Shaping a nanobody to the Smr domain of MutS2

A helix tyrosine, flanked by aliphatic side chains and lying near a β-strand, marks this site on the Smr domain of endonuclease MutS2 from Clostridium botulinum. The binder is a nanobody. All structures and outcomes here come from computation, not experiment.

Target sequence: VDLRGMDAEEAIYTVDKYLDEAYLGGLGEVTIVHGKGTGVLRKTIMDMLKGHSHVKRHRLGEYGEGGTGVTVVELK

Starting nanobody: EVQLVESGGGLVQPGRSLTLSCAASGFLFIDKIAGWYRQAPGKQRELVAAIVAGILMYADSVKGRFTISRDNAKNSIYLQMNSLRPEDTALYYCAAGDDLLSPDYWGQGTQVTVSS

A model of the two together, with the target as the first chain:
Amino acid sequence: VDLRGMDAEEAIYTVDKYLDEAYLGGLGEVTIVHGKGTGVLRKTIMDMLKGHSHVKRHRLGEYGEGGTGVTVVELK
Amino acid sequence: EVQLVESGGGLVQPGRSLTLSCAASGFLFIDKIAGWYRQAPGKQRELVAAIVAGILMYADSVKGRFTISRDNAKNSIYLQMNSLRPEDTALYYCAAGDDLLSPDYWGQGTQVTVSS
Repeated sequence: VDLRGMDAEEAIYTVDKYLDEAYLGGLGEVTIVHGKGTGVLRKTIMDMLKGHSHVKRHRLGEYGEGGTGVTVVELK
Repeated sequence: EVQLVESGGGLVQPGRSLTLSCAASGFLFIDKIAGWYRQAPGKQRELVAAIVAGILMYADSVKGRFTISRDNAKNSIYLQMNSLRPEDTALYYCAAGDDLLSPDYWGQGTQVTVSS
């Protein structure tokens, strides 16, 4: 299943679940492929990241990382 | 019958690249959390990279150098390993399941040795 095929509620749940699992697993970086589309999924994910307890910082991807179709997350 | 078959390991010099492949039968990678784990001699097995639902996850030790990917048509995952270092030397396992920290299925592993 791809995030781009999910509604906003399902995408938030999925991202939150795996951010938690990655944090517990001691991983340091998560890349979320959300696409550009209308920008709704991207904005939804960016908004949830702002308040997420395990997120140290986040940014849109750079050229070569997938650009603005991905968000790169650094975990605490 | 579930099988995971890794390939692509070998002996390479520091700074070089390798691509690991893992083909699955008996289940579809698109339905699972899948990833690469490694175990160096005398150390505990560690998670290197994982993929699920368009979410890519990496250990700090490999971020920026390794890239995980999935090819649904071939039911395979890959690990592109660039800028290899001697500390990347390990037996690399492909694994998959419903939980990142407790995979249900494991391959036999493929050896990667980075040495002058």

Numbering runs sequentially along each chain and follows no antibody scheme. The binder's CDR2 pairs its backbone with the target strand from G28 to V33, while CDR3 meets the target helix around E21. Each round alters the template, meaning the best design so far.

Binder I55 rests against target T14, V15 and Y18, and binder L56 meets target T31 through packing and a backbone hydrogen bond. Can we order I55->F with L56->Q without worrying about binding? No, predicted binding drops sharply. No reliable pose emerges. Phenylalanine may crowd the helix, or glutamine may pair poorly with the strand, but the two effects cannot be separated.

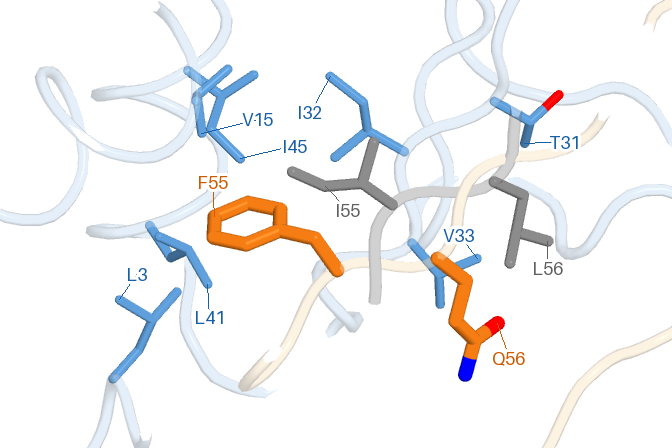
Binder I55->F and L56->Q near target V15, T31 and V33, with old side chains gray, new ones orange and target residues blue. Dashes in these pictures mark polar contacts in a single prediction; the description keeps to bonds found in a majority of the models.

Binder A53 makes a backbone hydrogen bond with target L3. Would you expect A53->I to loosen the hold? No, the modelled hold is about the same, and the template stays. Isoleucine touches target V1, D2, L3 and M6, but the bond to L3 disappears, as does one from binder I30 to target V1. Added packing plausibly just offsets those losses.

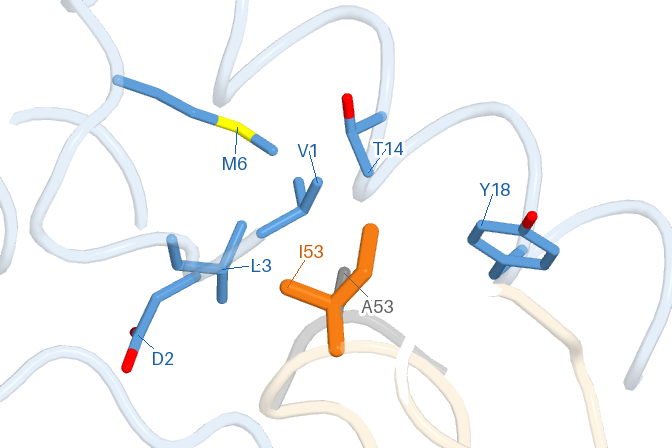
Binder A53->I beside target V1, D2, L3 and M6.

Binder G54 pairs its backbone with target V33. Say we engineer in G54->Y: gain, loss or no real change? A large predicted loss. The pairing survives and the ring reaches target V1, D2, L3 and V33, but binder I30 loses its bond to target V1. The bulk may displace the target's N-terminal segment, so more contact need not mean a better fit.

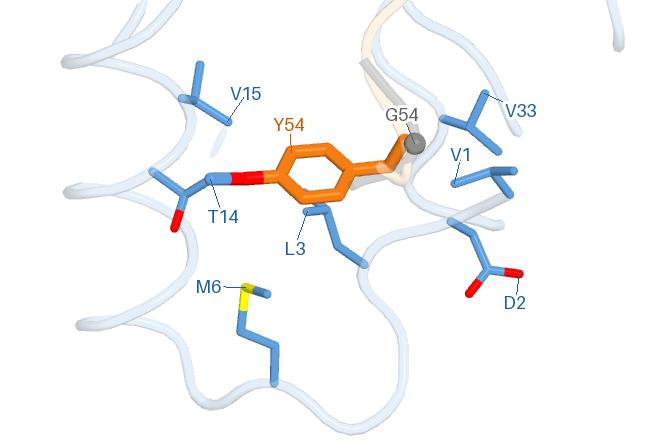
Binder G54->Y among target V1, D2, L3 and V33.

Binder V52 leans on target Y18. Is V52->I an improvement or a regression? Neither, it is predicted to perform on par, and valine stays. Isoleucine meets the same ring, so its extra carbon apparently adds little.

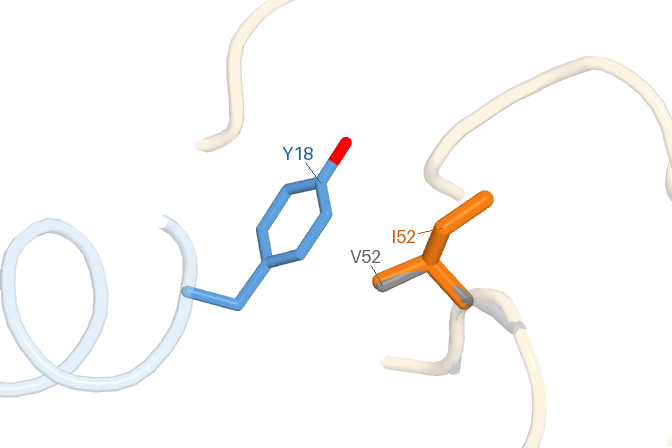
Binder V52->I against target Y18.

Binder I30 and G54 make backbone bonds with target V1 and V33, respectively. Gain, loss or no change from I30->H with G54->A? A predicted loss. Histidine only grazes V1, while alanine keeps the bond to V33 and adds packing there. Either the missing CDR1 bond or crowding by the new methyl could be responsible.

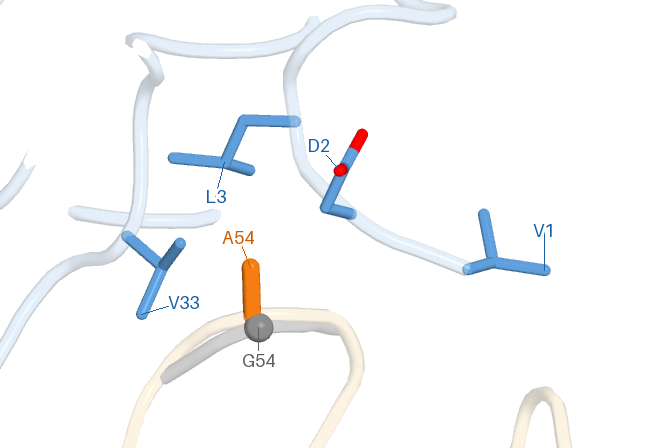
Binder G54->A near target L3 and V33.

Binder Y58 pairs its backbone with target G28 and E29, and binder L100 lies against target E21, bonding to it through the backbone. Can we safely order Y58->K with L100->S? No, binding is expected to fall steeply. The variant cannot be placed with confidence, so contacts offer no explanation, though both substitutions give up nonpolar bulk.

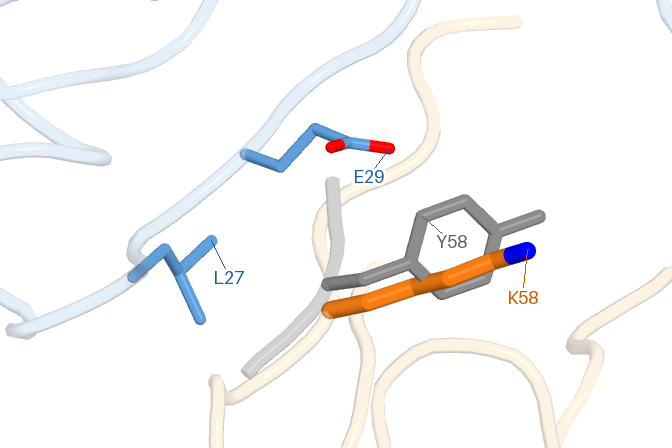
Binder Y58->K near target L27 and E29.

Binder A53 offers only its backbone bond to target L3. Would you expect A53->K to loosen the hold? No, the modelled hold tightens, and this becomes the template. Lysine lies along target M6, although the L3 bond and binder I30's bond to target V1 both go. Isoleucine also reached M6 without benefit, so lysine's flexibility or its charge near target D2 may matter, though no salt bridge appears.

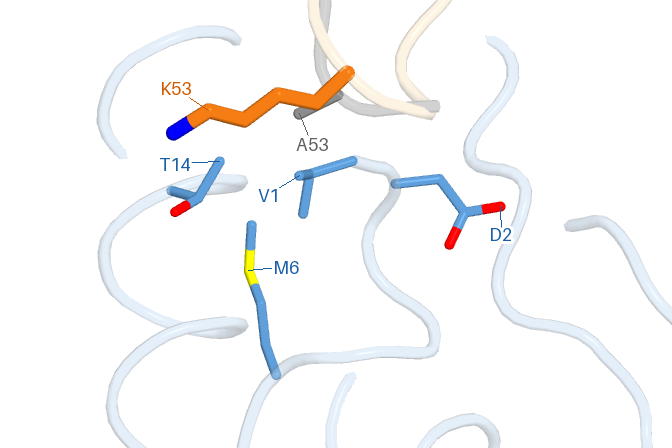
Binder A53->K near target D2, M6 and T14.

Binder K53 now touches target M6, and binder L56 both contacts and pairs with target T31. Say we introduce K53->R and L56->E: gain, loss or no real change? A large computed loss. Arginine keeps M6 and forms a salt bridge with target E10, and binder D99 gains another with target K17. Glutamate keeps the backbone bond but stops packing against T31. That lost packing may outweigh both bridges, though neither substitution is tested alone.

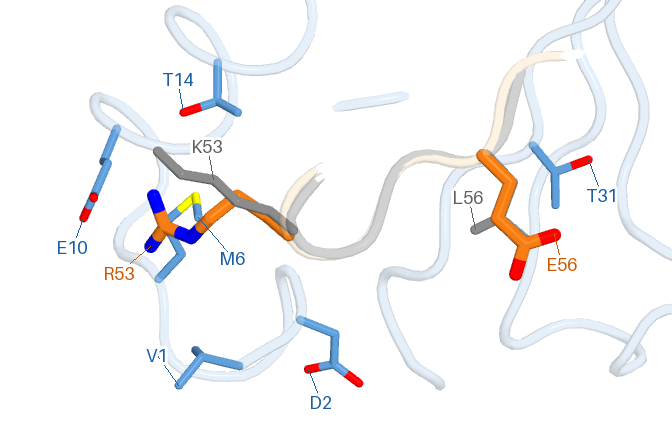
Binder K53->R and L56->E with target M6, E10 and T31.

Binder Y58 holds target G28 and E29 through its backbone. Is Y58->G an improvement or a regression? A severe predicted regression. The backbone bonds persist, but binder L56 slips off target T31, and binder K63 trades packing against target E29 for a salt bridge with target E74. Glycine probably makes the strand too flexible to keep its neighbours seated.

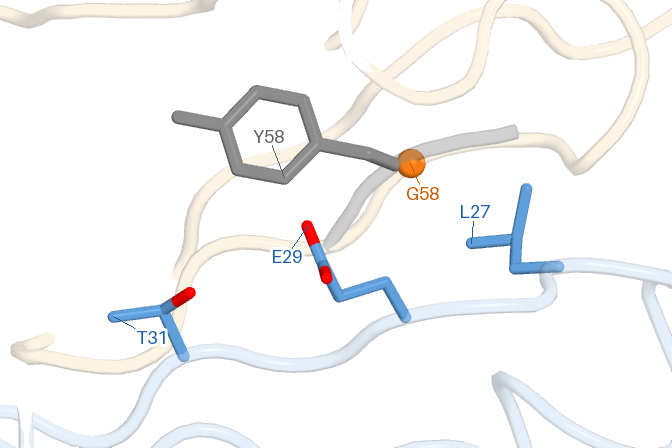
Binder Y58->G near target L27, E29 and T31.

Binder D98 has no lasting target contact, while binder D99 sits near the similarly negative target E21. Gain, loss or no change from D98->E with D99->G? A predicted gain, and both enter the template. E98 still has no steady partner, and G99 only brushes E21. Binder K53 recovers the backbone bond with target L3, while binder I30 loses its packing against target V1. Relief of charge repulsion is a likely reason, but neither substitution can be credited alone.

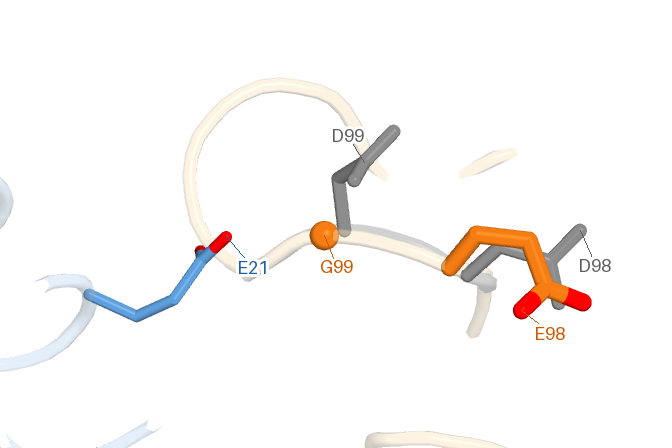
Binder D98->E and D99->G with target E21.

Binder L28, in CDR1, has no persistent contact with the target. Can we order L28->T without fear of losing binding? Yes, binding is predicted to improve, and threonine joins the template. It makes no steady contact either, but the binder's framework R70 gains a salt bridge with target D2. The effect seems indirect, perhaps through a shift in CDR1.

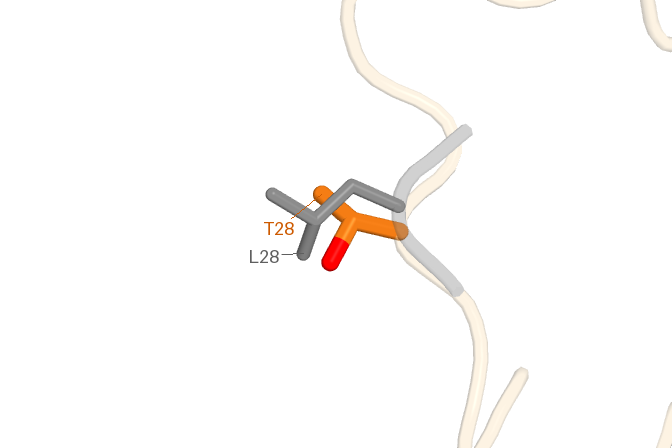
Binder L28->T, with no target residue close enough to draw.

Binder L100 covers target E21 and bonds to it through the backbone. Would you expect L100->Q to loosen the hold? Yes, the predicted hold loosens greatly. No dependable pose is found. The earlier serine pair fared similarly, suggesting that a nonpolar side chain helps seat CDR3 even beside a charged residue.

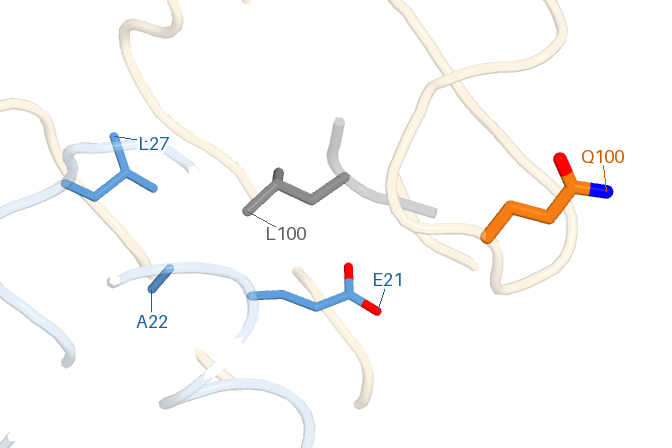
Binder L100->Q, laid onto the template's pose, near target E21, A22 and L27.

Binder I55 now nestles among target L3, T14, V15 and Y18, while binder Y58 pairs with target G28 and E29. Say we build in I55->T and Y58->F: gain, loss or no real change? A heavy predicted loss. The pose is too uncertain to read. Putting threonine's hydroxyl in a nonpolar pocket is the likelier cost, although removing tyrosine's may contribute.

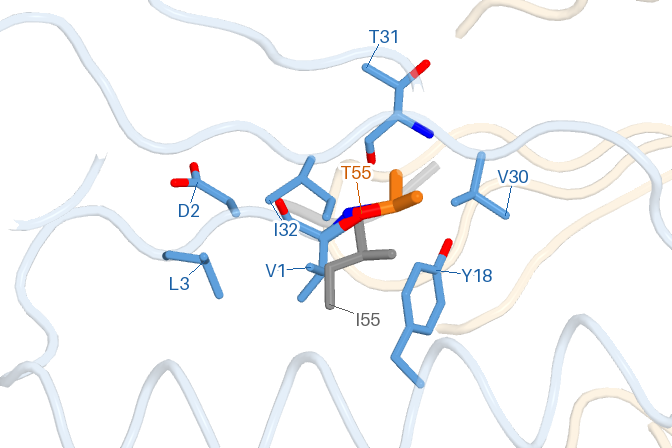
Binder I55->T near target L3, Y18 and V30.

Binder G54 pairs with target V33, and binder L101 rests on target L24. Is G54->H with L101->Q an improvement or a regression? A major computed regression. Both keep their partners, and histidine adds packing against V33. However, binder K53 loses target L3 and M6, and binder D31 loses a hydrogen bond to the backbone of target V1. As with tyrosine, bulk at 54 may disturb the target's N-terminus, though glutamine could share the blame.

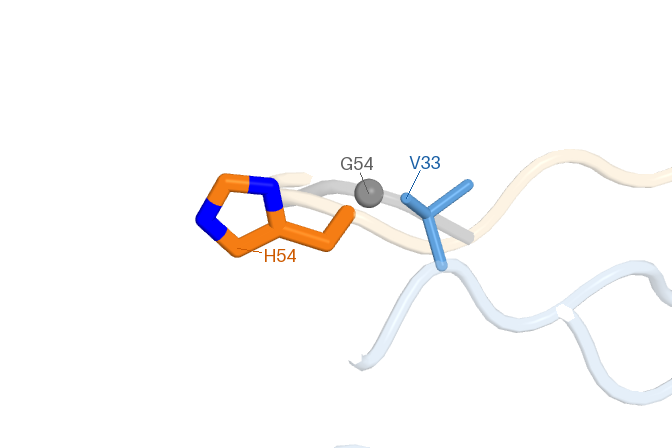
Binder G54->H beside target V33.

Binder L101 makes a leucine-to-leucine contact with target L24. Gain, loss or no change from L101->H? A large predicted loss. No trustworthy pose remains to explain it, but a polar, rigid ring probably suits this aliphatic patch poorly.

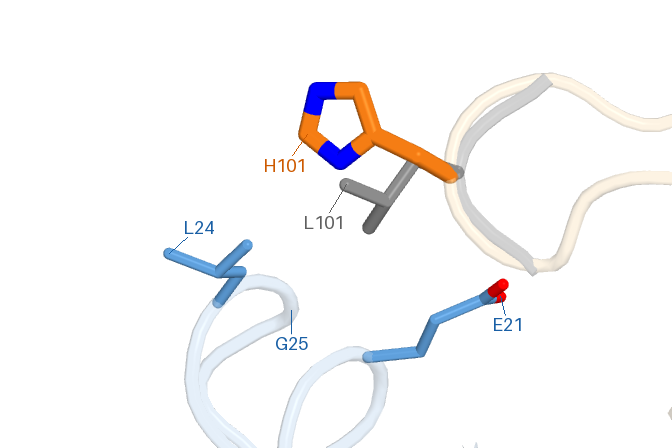
Binder L101->H, superimposed on the template's pose, near target E21, L24 and G25.

Binder V52 still sits against target Y18. Can we order V52->M without risking binding? No, predicted binding falls sharply. Methionine reaches Y18, but binder K53 and I55 lose their contacts with target L3, and binder D31 loses its bond to target V1. Since isoleucine was tolerated, a β-branched side chain may be what keeps this turn in shape.

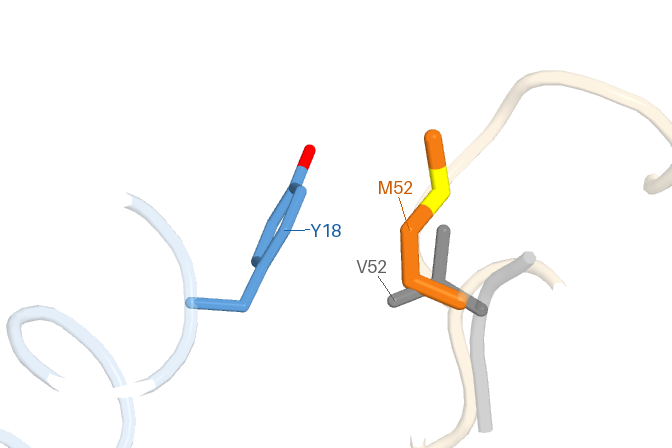
Binder V52->M against target Y18.

Binder I55 occupies the space between target L3, T14, V15 and Y18. Would you expect I55->V to loosen the hold? Yes, the modelled hold is far looser. The variant has no reliable placement. Valine is only one carbon smaller, which suggests that the pocket needs isoleucine's reach and shape as well as its nonpolar character.

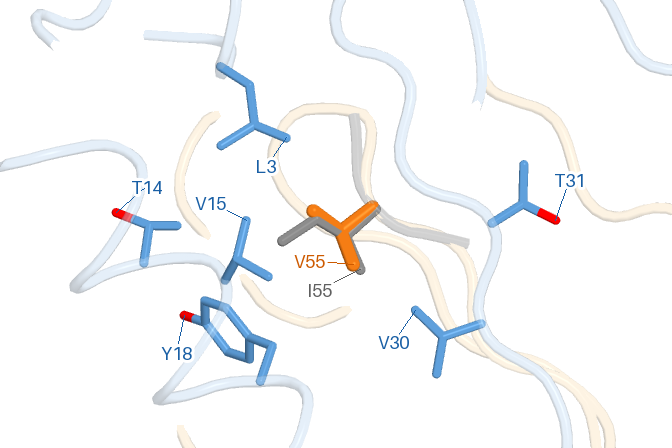
Binder I55->V, laid onto the template's pose, among target L3, T14, V15 and Y18.

Binder L100 touches and bonds to target E21, and binder L101 meets target L24. Say we engineer in L100->P and L101->F: gain, loss or no real change? A large predicted loss. Proline, which has no amide hydrogen to donate, loses the bond and scarcely reaches E21, while phenylalanine moves to target G25 and L27. Binder L56 gains target V33, binder M57 exchanges target V30 for Y18, and binder Y58 loses its bond to target G28. Disturbing CDR3 seems to unsettle the strand pairing too.

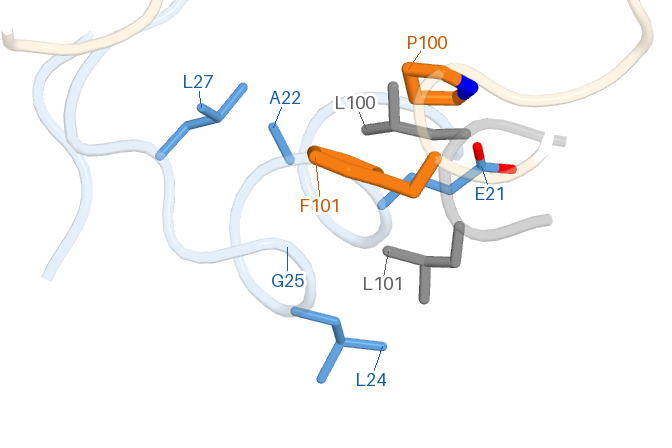
Binder L100->P and L101->F near target E21, L24, G25 and L27.

The best design overall carries L28->T, A53->K, D98->E and D99->G. Its predicted binding is far better than the starting nanobody's, and its interface is modelled with confidence.

Final nanobody: EVQLVESGGGLVQPGRSLTLSCAASGFTFIDKIAGWYRQAPGKQRELVAAIVKGILMYADSVKGRFTISRDNAKNSIYLQMNSLRPEDTALYYCAAGEGLLSPDYWGQGTQVTVSS

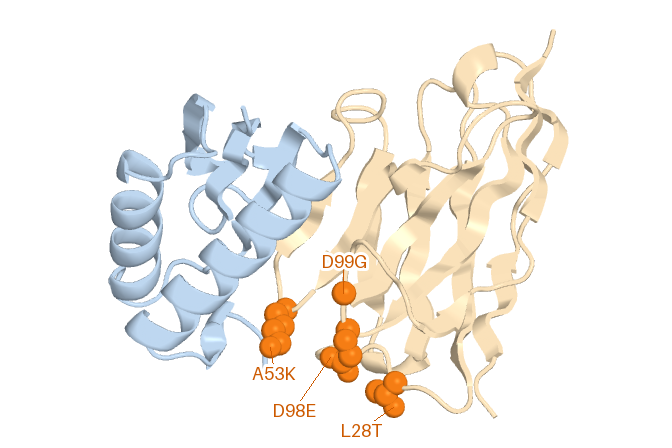
The final complex, with the target pale blue, the binder pale orange and side chains that differ from the start as orange spheres.

The predictions favor a binder whose CDR2 extends the target's sheet, with G54, L56 and Y58 bonding to the backbones of target V33, T31, E29 and G28. They favor glycine at binder position 54, isoleucine at 55 in the pocket beside target Y18, and valine or isoleucine at 52. Leucine at 56 and tyrosine at 58 are best retained, as is lysine at 53 against target M6. Binder I33, L47 and M57 add nonpolar packing but were never varied.

In CDR3, the predictions favor leucines at 100 and 101 against target E21 and L24, and probably no negative charge at 99. In CDR1, threonine at 28 appears to help indirectly. They disfavor bulk at 54, methionine at 52, any reshaping of 55, glycine at 58 and polar replacements for the CDR3 leucines. Extra contacts or salt bridges are a poor predicted trade when they disturb the packing along the paired strand.